The target is Transcriptional Coactivator p15 (PC4) from unclassified Candidatus Fermentibacteria, possibly a single domain of that protein.

Target sequence: MDKTILEIEKGEDLIRVLLKEFKGRQYVDARIFYMSETGEWMPTRKGLSMSPEIAGQVAGGIAKALEELGEAPAPARKSARKAPAGEAPDY

Starting minibinder: SVEEIAERLMGKVRELFGGRLEELSGADAVALFRSVIREMRSLARSMVEERGLSEEDRQRIMNRVFDEARRLMREGAEKREERAAAQ

Predicted complex (target, then binder):
Amino acid sequence: MDKTILEIEKGEDLIRVLLKEFKGRQYVDARIFYMSETGEWMPTRKGLSMSPEIAGQVAGGIAKALEELGEAPAPARKSARKAPAGEAPDY
Amino acid sequence: SVEEIAERLMGKVRELFGGRLEELSGADAVALFRSVIREMRSLARSMVEERGLSEEDRQRIMNRVFDEARRLMREGAEKREERAAAQ
Repeated sequence: MDKTILEIEKGEDLIRVLLKEFKGRQYVDARIFYMSETGEWMPTRKGLSMSPEIAGQVAGGIAKALEELGEAPAPARKSARKAPAGEAPDY
Repeated sequence: SVEEIAERLMGKVRELFGGRLEELSGADAVALFRSVIREMRSLARSMVEERGLSEEDRQRIMNRVFDEARRLMREGAEKREERAAAQ
């Protein structure tokens, strides 16, 4: 039974991250899917099927690459945050 | 709001498909799907920027758009299959 963890648009295609089970072992699949003529998202051969251990290493590698590019993972945001009014100078 | 934009774009998806999917070959239906998604992606980006919404909001909008477009593709495919079975 596959569990969809994440779906991200990639142009007209999708990137999906799935948690899959095969013969009692769980693994992580990250793959590009295309829209088929039958109206189903179908997997392409562009993807990785990973044990949990390797998936963790790949995630770490991606994060490190983003740090080198000056990109940080998008932080979780709460909508209640004010504009920076708290930095007003002393009168 | 995100929901208002999503509903508007889903309506545009339905309009652009316009009942044409069942009249098209499967290949032409896929081409139409890709064209519609491309247009909606451009529109969503513009509407999100105009309103100062986040990239996370844009992704939520596009997820709704993709789901609606998939639903219509599935309907069209089912009708094409029904016609083929009826000969």

All structures and binding effects described here are computed predictions, not experimental measurements.

## Phe66 to glutamate

With glutamate in place of the binder's Phe66, the variant scores far below the starting design, which remains the reference. Phe66, in helix 4, rests against the target's Glu9, Glu12, Leu14 and Trp41. The variant cannot be placed reliably, plausibly because it trades that packing for a negative charge among acidic neighbours.

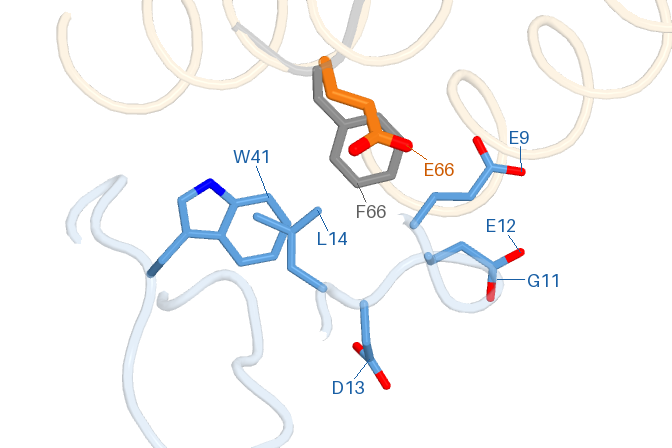
Glutamate (orange) in place of Phe66 (gray), overlaid on the earlier pose, with target residues including Glu9, Glu12 and Trp41 in blue. In every panel, a dashed line is a polar contact in that particular model; the text follows the consensus of the predictions, so the two can differ.

## Phe66 to tryptophan

Predicted affinity is lower with tryptophan in place of Phe66. The larger ring meets the same target residues and adds a hydrogen bond to Glu9, so the contacts do not explain the decline.

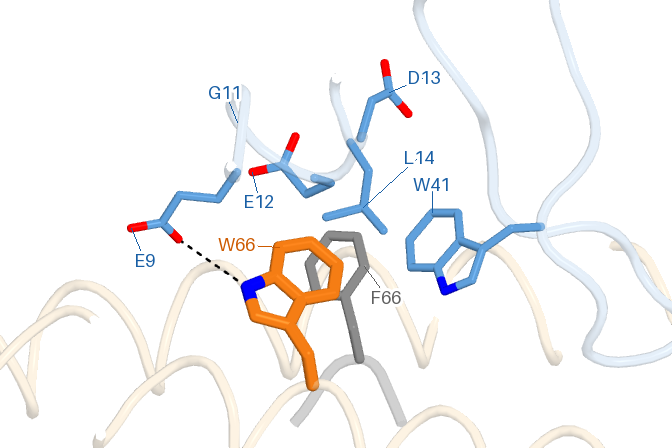
Tryptophan in place of Phe66, near the target's Glu9, Leu14 and Trp41.

## Met73 to tyrosine

Tyrosine in place of the binder's Met73 sends computed binding sharply down. The methionine, in helix 4, lies against the target's Met35, whereas the variant has no dependable bound arrangement. A rigid ring may not fit where a flexible chain does.

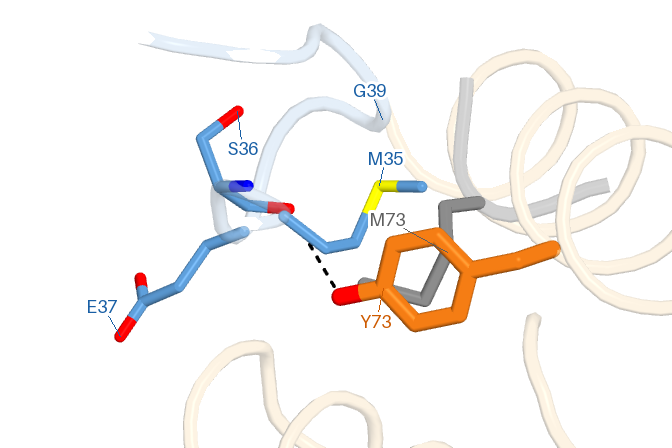
Tyrosine in place of Met73, near the target's Met35 and Glu37.

## Ser42 to glutamate

A variant with glutamate in place of Ser42 scores level with the reference and is not kept. Neither side chain at this helix 3 position touches the target consistently, which probably explains why an acid is tolerated.

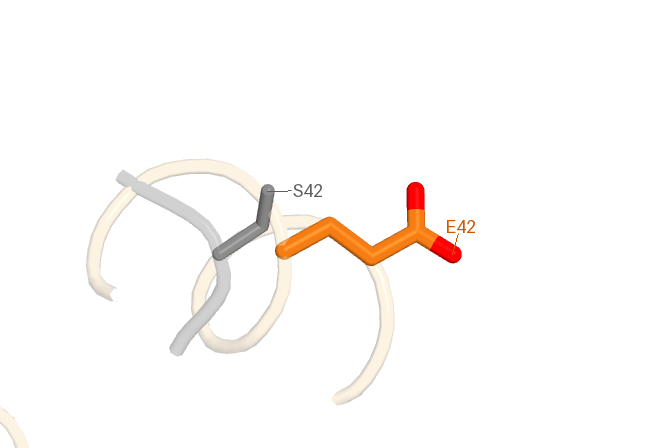
Glutamate in place of Ser42, with no target residue close enough to show.

## Arg70 to tyrosine

Tyrosine in place of the binder's Arg70, in helix 4, leaves predicted affinity about the same, so the reference stands. Both residues lie against the target's Met35 and Trp41, and a hydrogen bond replaces the salt bridge to its Glu40. Elsewhere, the binder's Arg74 gains a hydrogen bond to the target's Thr38 backbone, while its Ala27 loses one to Glu37. These changes may roughly cancel.

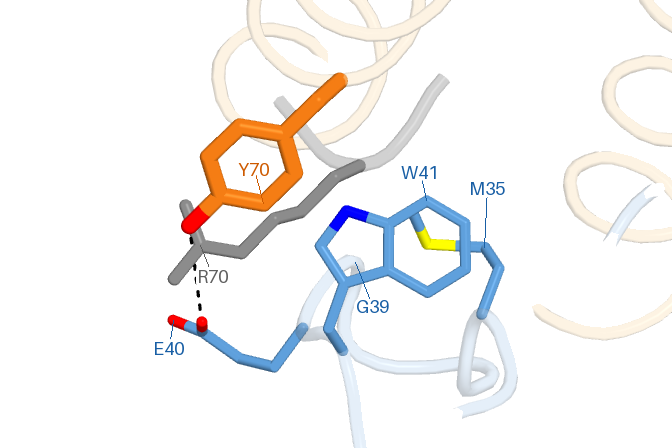
Tyrosine in place of Arg70, beside the target's Met35, Glu40 and Trp41.

## Arg70 to glutamine

With glutamine in place of Arg70, computed binding goes up, and this variant becomes the reference. Glutamine keeps the contact with the target's Met35, gives up those with Trp41 and Glu40, and hydrogen-bonds to the Gly39 backbone. The salt bridge appears dispensable, and a shorter, neutral amide may be better placed to pair with the main chain.

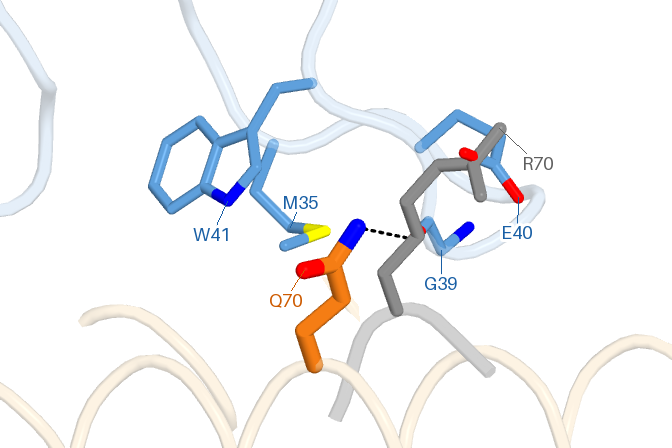
Glutamine in place of Arg70, beside the target's Met35, Gly39 and Glu40.

## Phe33 to aspartate

Aspartate in place of the binder's Phe33 scores below the reference. From helix 3, the phenyl ring covers the target's Met35 and Trp41, while aspartate only grazes Met35. A short, charged group is probably a poor partner for this nonpolar patch.

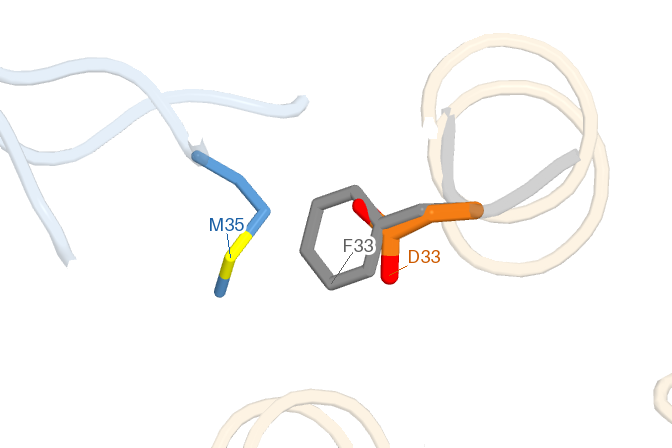
Aspartate in place of Phe33, near the target's Met35, with the earlier binder overlaid on the new pose.

## Gly26 to threonine

Predicted affinity is much lower with threonine in place of the binder's Gly26. The glycine, in helix 3, just brushes the target's Glu37, and the variant yields no trustworthy complex. So slight a contact explains little, though a branched side chain might crowd the target's loop or strain the binder's backbone.

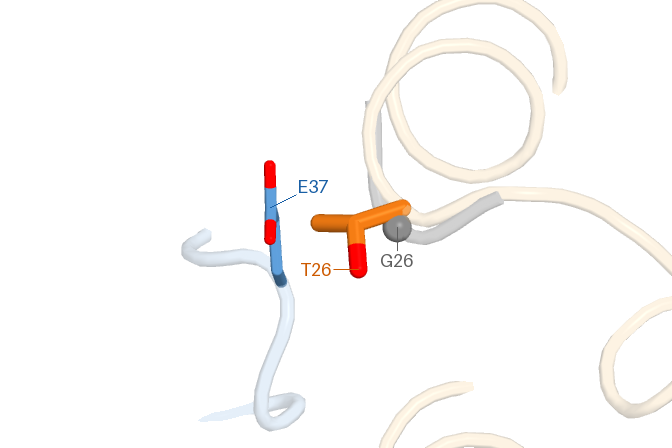
Threonine in place of Gly26, overlaid on the earlier pose near the target's Glu37.

## Phe66 to valine

Computed binding goes down with valine in place of Phe66. Valine still touches the target's Trp41 but loses Glu9, Glu12 and Leu14, suggesting that it is too short to span the site.

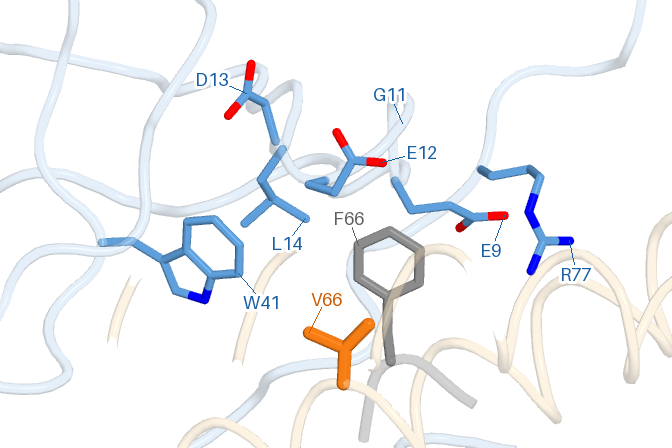
Valine in place of Phe66, with the target's Glu9, Glu12, Leu14 and Trp41.

## Arg34 to tyrosine

The variant with tyrosine in place of the binder's Arg34 scores far below the reference. This helix 3 arginine leans on the target's Glu12 and forms salt bridges with Glu12 and Asp13. A neutral ring cannot supply that charge pairing, which may be why no convincing bound structure emerges.

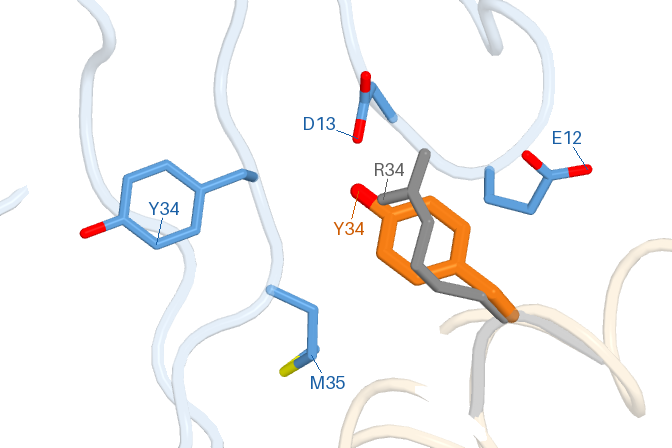
Tyrosine in place of Arg34, overlaid on the earlier pose near the target's Glu12 and Asp13.

## Asn63 to leucine

Leucine in place of the binder's Asn63 gives a higher predicted affinity, and the swap is carried into the reference. Asparagine makes no lasting contact from this helix 4 position, but leucine settles against the target's Glu7. One turn away, the binder's Gln59 now packs against the target's Glu9 and hydrogen-bonds to its side chain and backbone. The benefit may come partly through this neighbour.

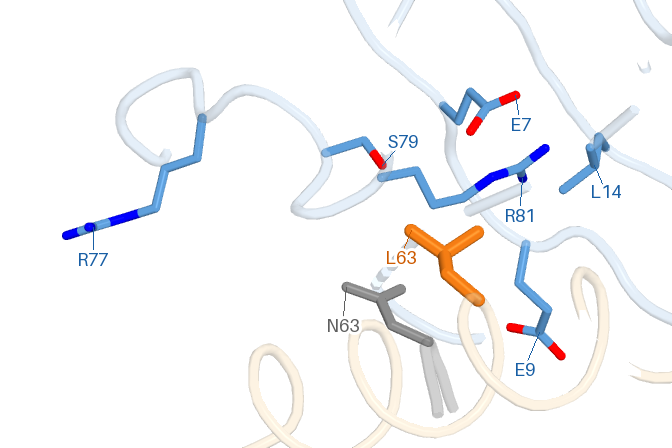
Leucine in place of Asn63, near the target's Glu7, Glu9 and Leu14.

## Phe66 to lysine

With lysine in place of Phe66, the variant scores above the reference and takes over that role. Lysine loses the ring's contact with the target's Leu14 but still lies along Glu9, Glu12 and Trp41. It adds a salt bridge to Glu9 and hydrogen bonds to the backbone of Gly11 and Asp13. Its slender chain seems to preserve packing while delivering a positive charge into an acidic turn.

Nearby, the binder's Arg41 and Arg58 close against the target's Glu9, and Arg41 hydrogen-bonds to the Gly11 backbone. The binder's Gln59 loses its bond to the Glu9 side chain.

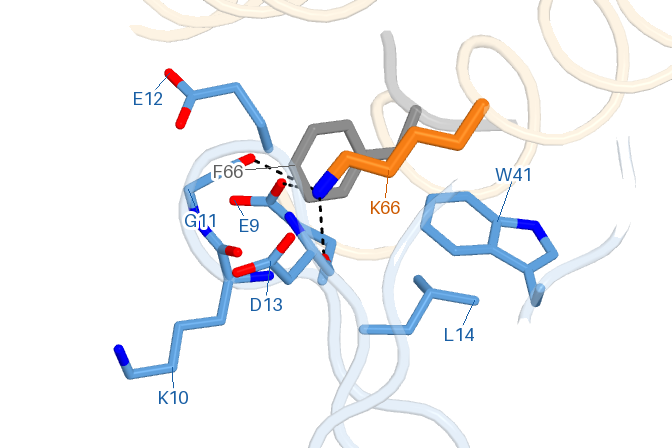
Lysine in place of Phe66, among the target's Glu9, Gly11, Asp13 and Trp41.

## Arg74 to valine

Computed binding holds about steady with valine in place of the binder's Arg74, in helix 4, and the arginine is retained. Valine keeps the contact with the target's Gly39 but loses the salt bridge to Glu40. As at position 70, pairing with Glu40 seems to add little.

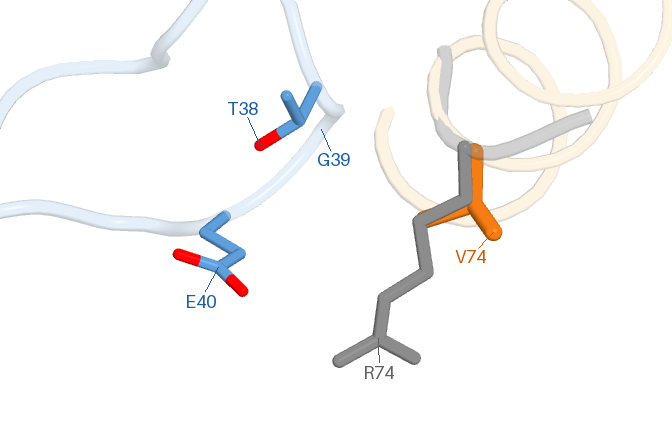
Valine in place of Arg74, near the target's Gly39 and Glu40.

## Gln59 to tryptophan

Tryptophan in place of the binder's Gln59 brings a large fall in predicted affinity. Glutamine rests on the target's Glu9 and hydrogen-bonds to its backbone, whereas tryptophan hardly reaches that residue. The binder's Arg41 and Arg58 also lose their packing on Glu9, and Arg41 its bond to Gly11. The bulky ring appears to unsettle the whole cluster.

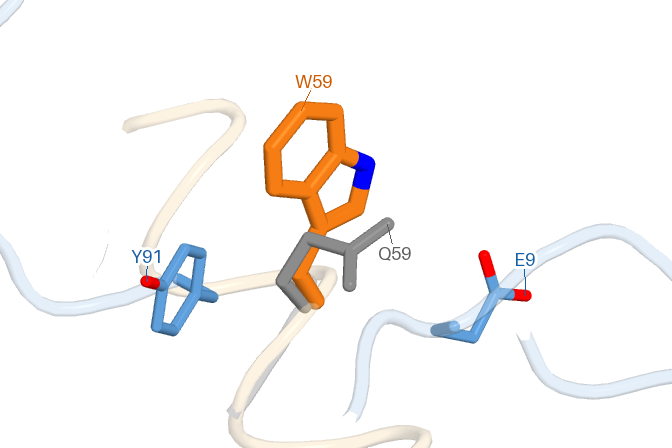
Tryptophan in place of Gln59, near the target's Glu9 and Tyr91, with the earlier binder overlaid on the new pose.

## Arg41 to methionine

Methionine in place of the binder's Arg41, in helix 3, scores below the reference. It still touches the target's Gly11, but the hydrogen bond to that backbone disappears, along with the salt bridge and packing at Glu9. The binder's Arg58 also stops packing there. Length alone seems insufficient without the charged, hydrogen-donating tip.

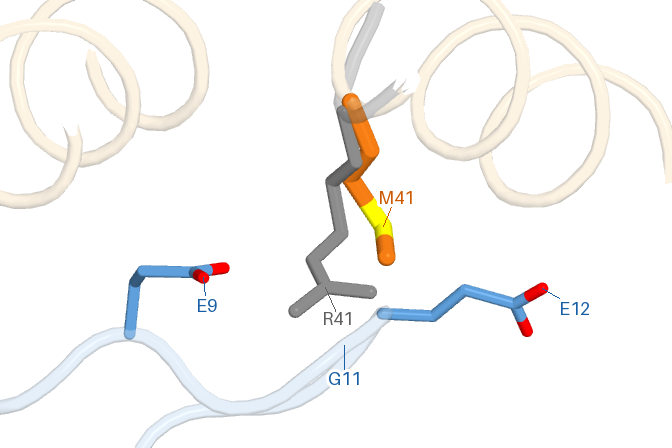
Methionine in place of Arg41, beside the target's Glu9, Gly11 and Glu12.

## Lys66 to leucine

Predicted affinity is lower with leucine in place of Lys66. Leucine touches the target's Glu9 and Trp41 but loses Glu12, the salt bridge and the backbone hydrogen bonds. The binder's Gln59 regains its bond to the Glu9 side chain, but Arg41 and Arg58 shed the contacts that arrived with lysine. Nonpolar packing apparently cannot replace the amino group.

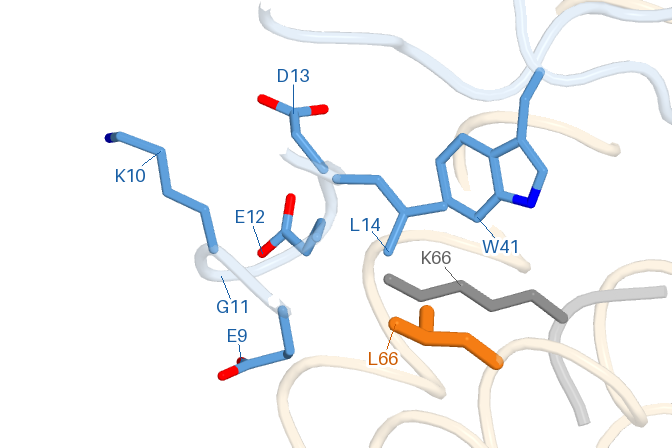
Leucine in place of Lys66, among the target's Glu9, Glu12 and Trp41.

## Arg80 to lysine

Lysine in place of the binder's Arg80 makes no clear difference to computed binding and is not adopted. The arginine, late in helix 4, hydrogen-bonds to the target's Glu37 backbone, while lysine finds no regular partner. That bond probably contributes little.

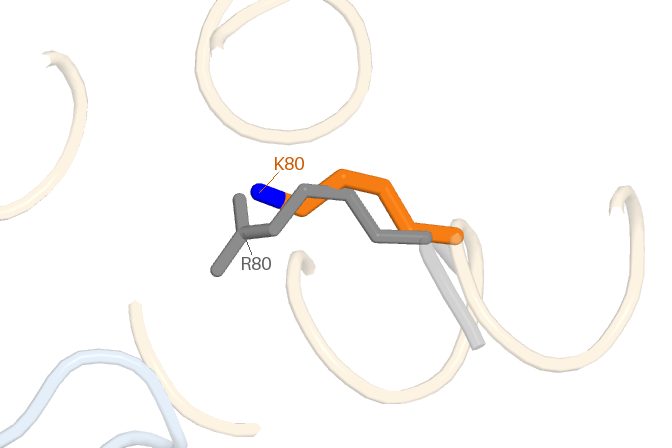
Lysine in place of Arg80, with the earlier binder overlaid on the new pose and no target residue close enough to show.

## Lys66 to arginine

With arginine in place of Lys66, computed binding goes down. Arginine keeps the salt bridge to the target's Glu9 and reaches Leu14, but loses Glu12, Trp41 and the backbone bonds to Gly11 and Asp13. The contacts that the binder's Arg41 and Arg58 gained with lysine vanish again. Charge alone seems insufficient: the broad, flat guanidinium may fit the turn less well than lysine's compact tip.

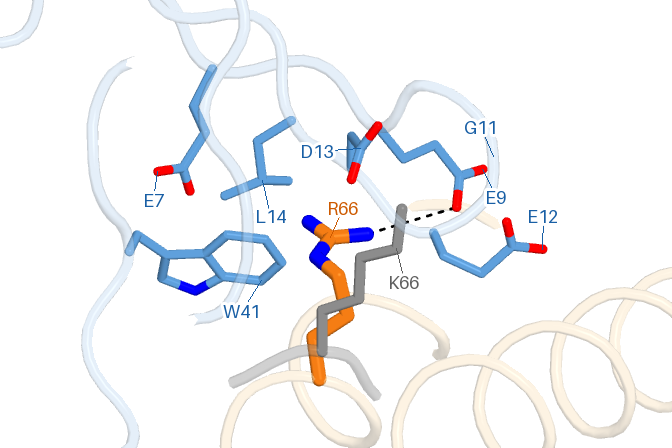
Arginine in place of Lys66, among the target's Glu9, Gly11, Asp13 and Leu14.

## What the target favors

The best design carries Leu63, Lys66 and Gln70. It scores far above the starting design, and its interface is modelled with confidence. In this complex, the binder's Leu63 lies against the target's Glu9, and its Gln70 also touches Trp41.

Final sequence: SVEEIAERLMGKVRELFGGRLEELSGADAVALFRSVIREMRSLARSMVEERGLSEEDRQRIMLRVKDEAQRLMREGAEKREERAAAQ

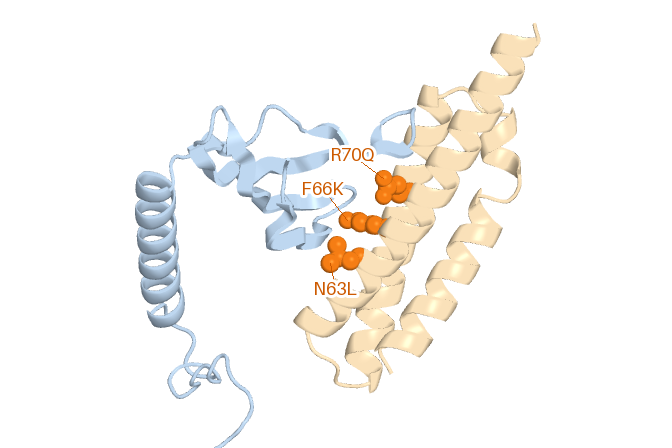
The final complex, with the target pale blue, the binder pale orange and the changed side chains as orange spheres.

The predictions favor positive charges and hydrogen-bond donors facing the target's acidic stretch from Glu9 to Asp13. On the binder, that means arginine at 34 and 41, glutamine at 59 and lysine at 66, with leucine at 63 alongside. Against the target's Met35 and Trp41, they favor nonpolar cover from the binder's Phe33 and Met73, with glutamine at 70 reaching the Gly39 backbone.

Binder positions 42, 74 and 80 tolerate the swaps tried, and salt bridges to the target's Glu40 appear optional. The predictions argue against acids at binder positions 33 and 66, removing the charge at 34 or 41, bulky rings at 59 and 73, and threonine at 26. At 66, neither nonpolar side chains nor arginine match lysine, which seems to combine the reach, charge and small tip that the site accepts.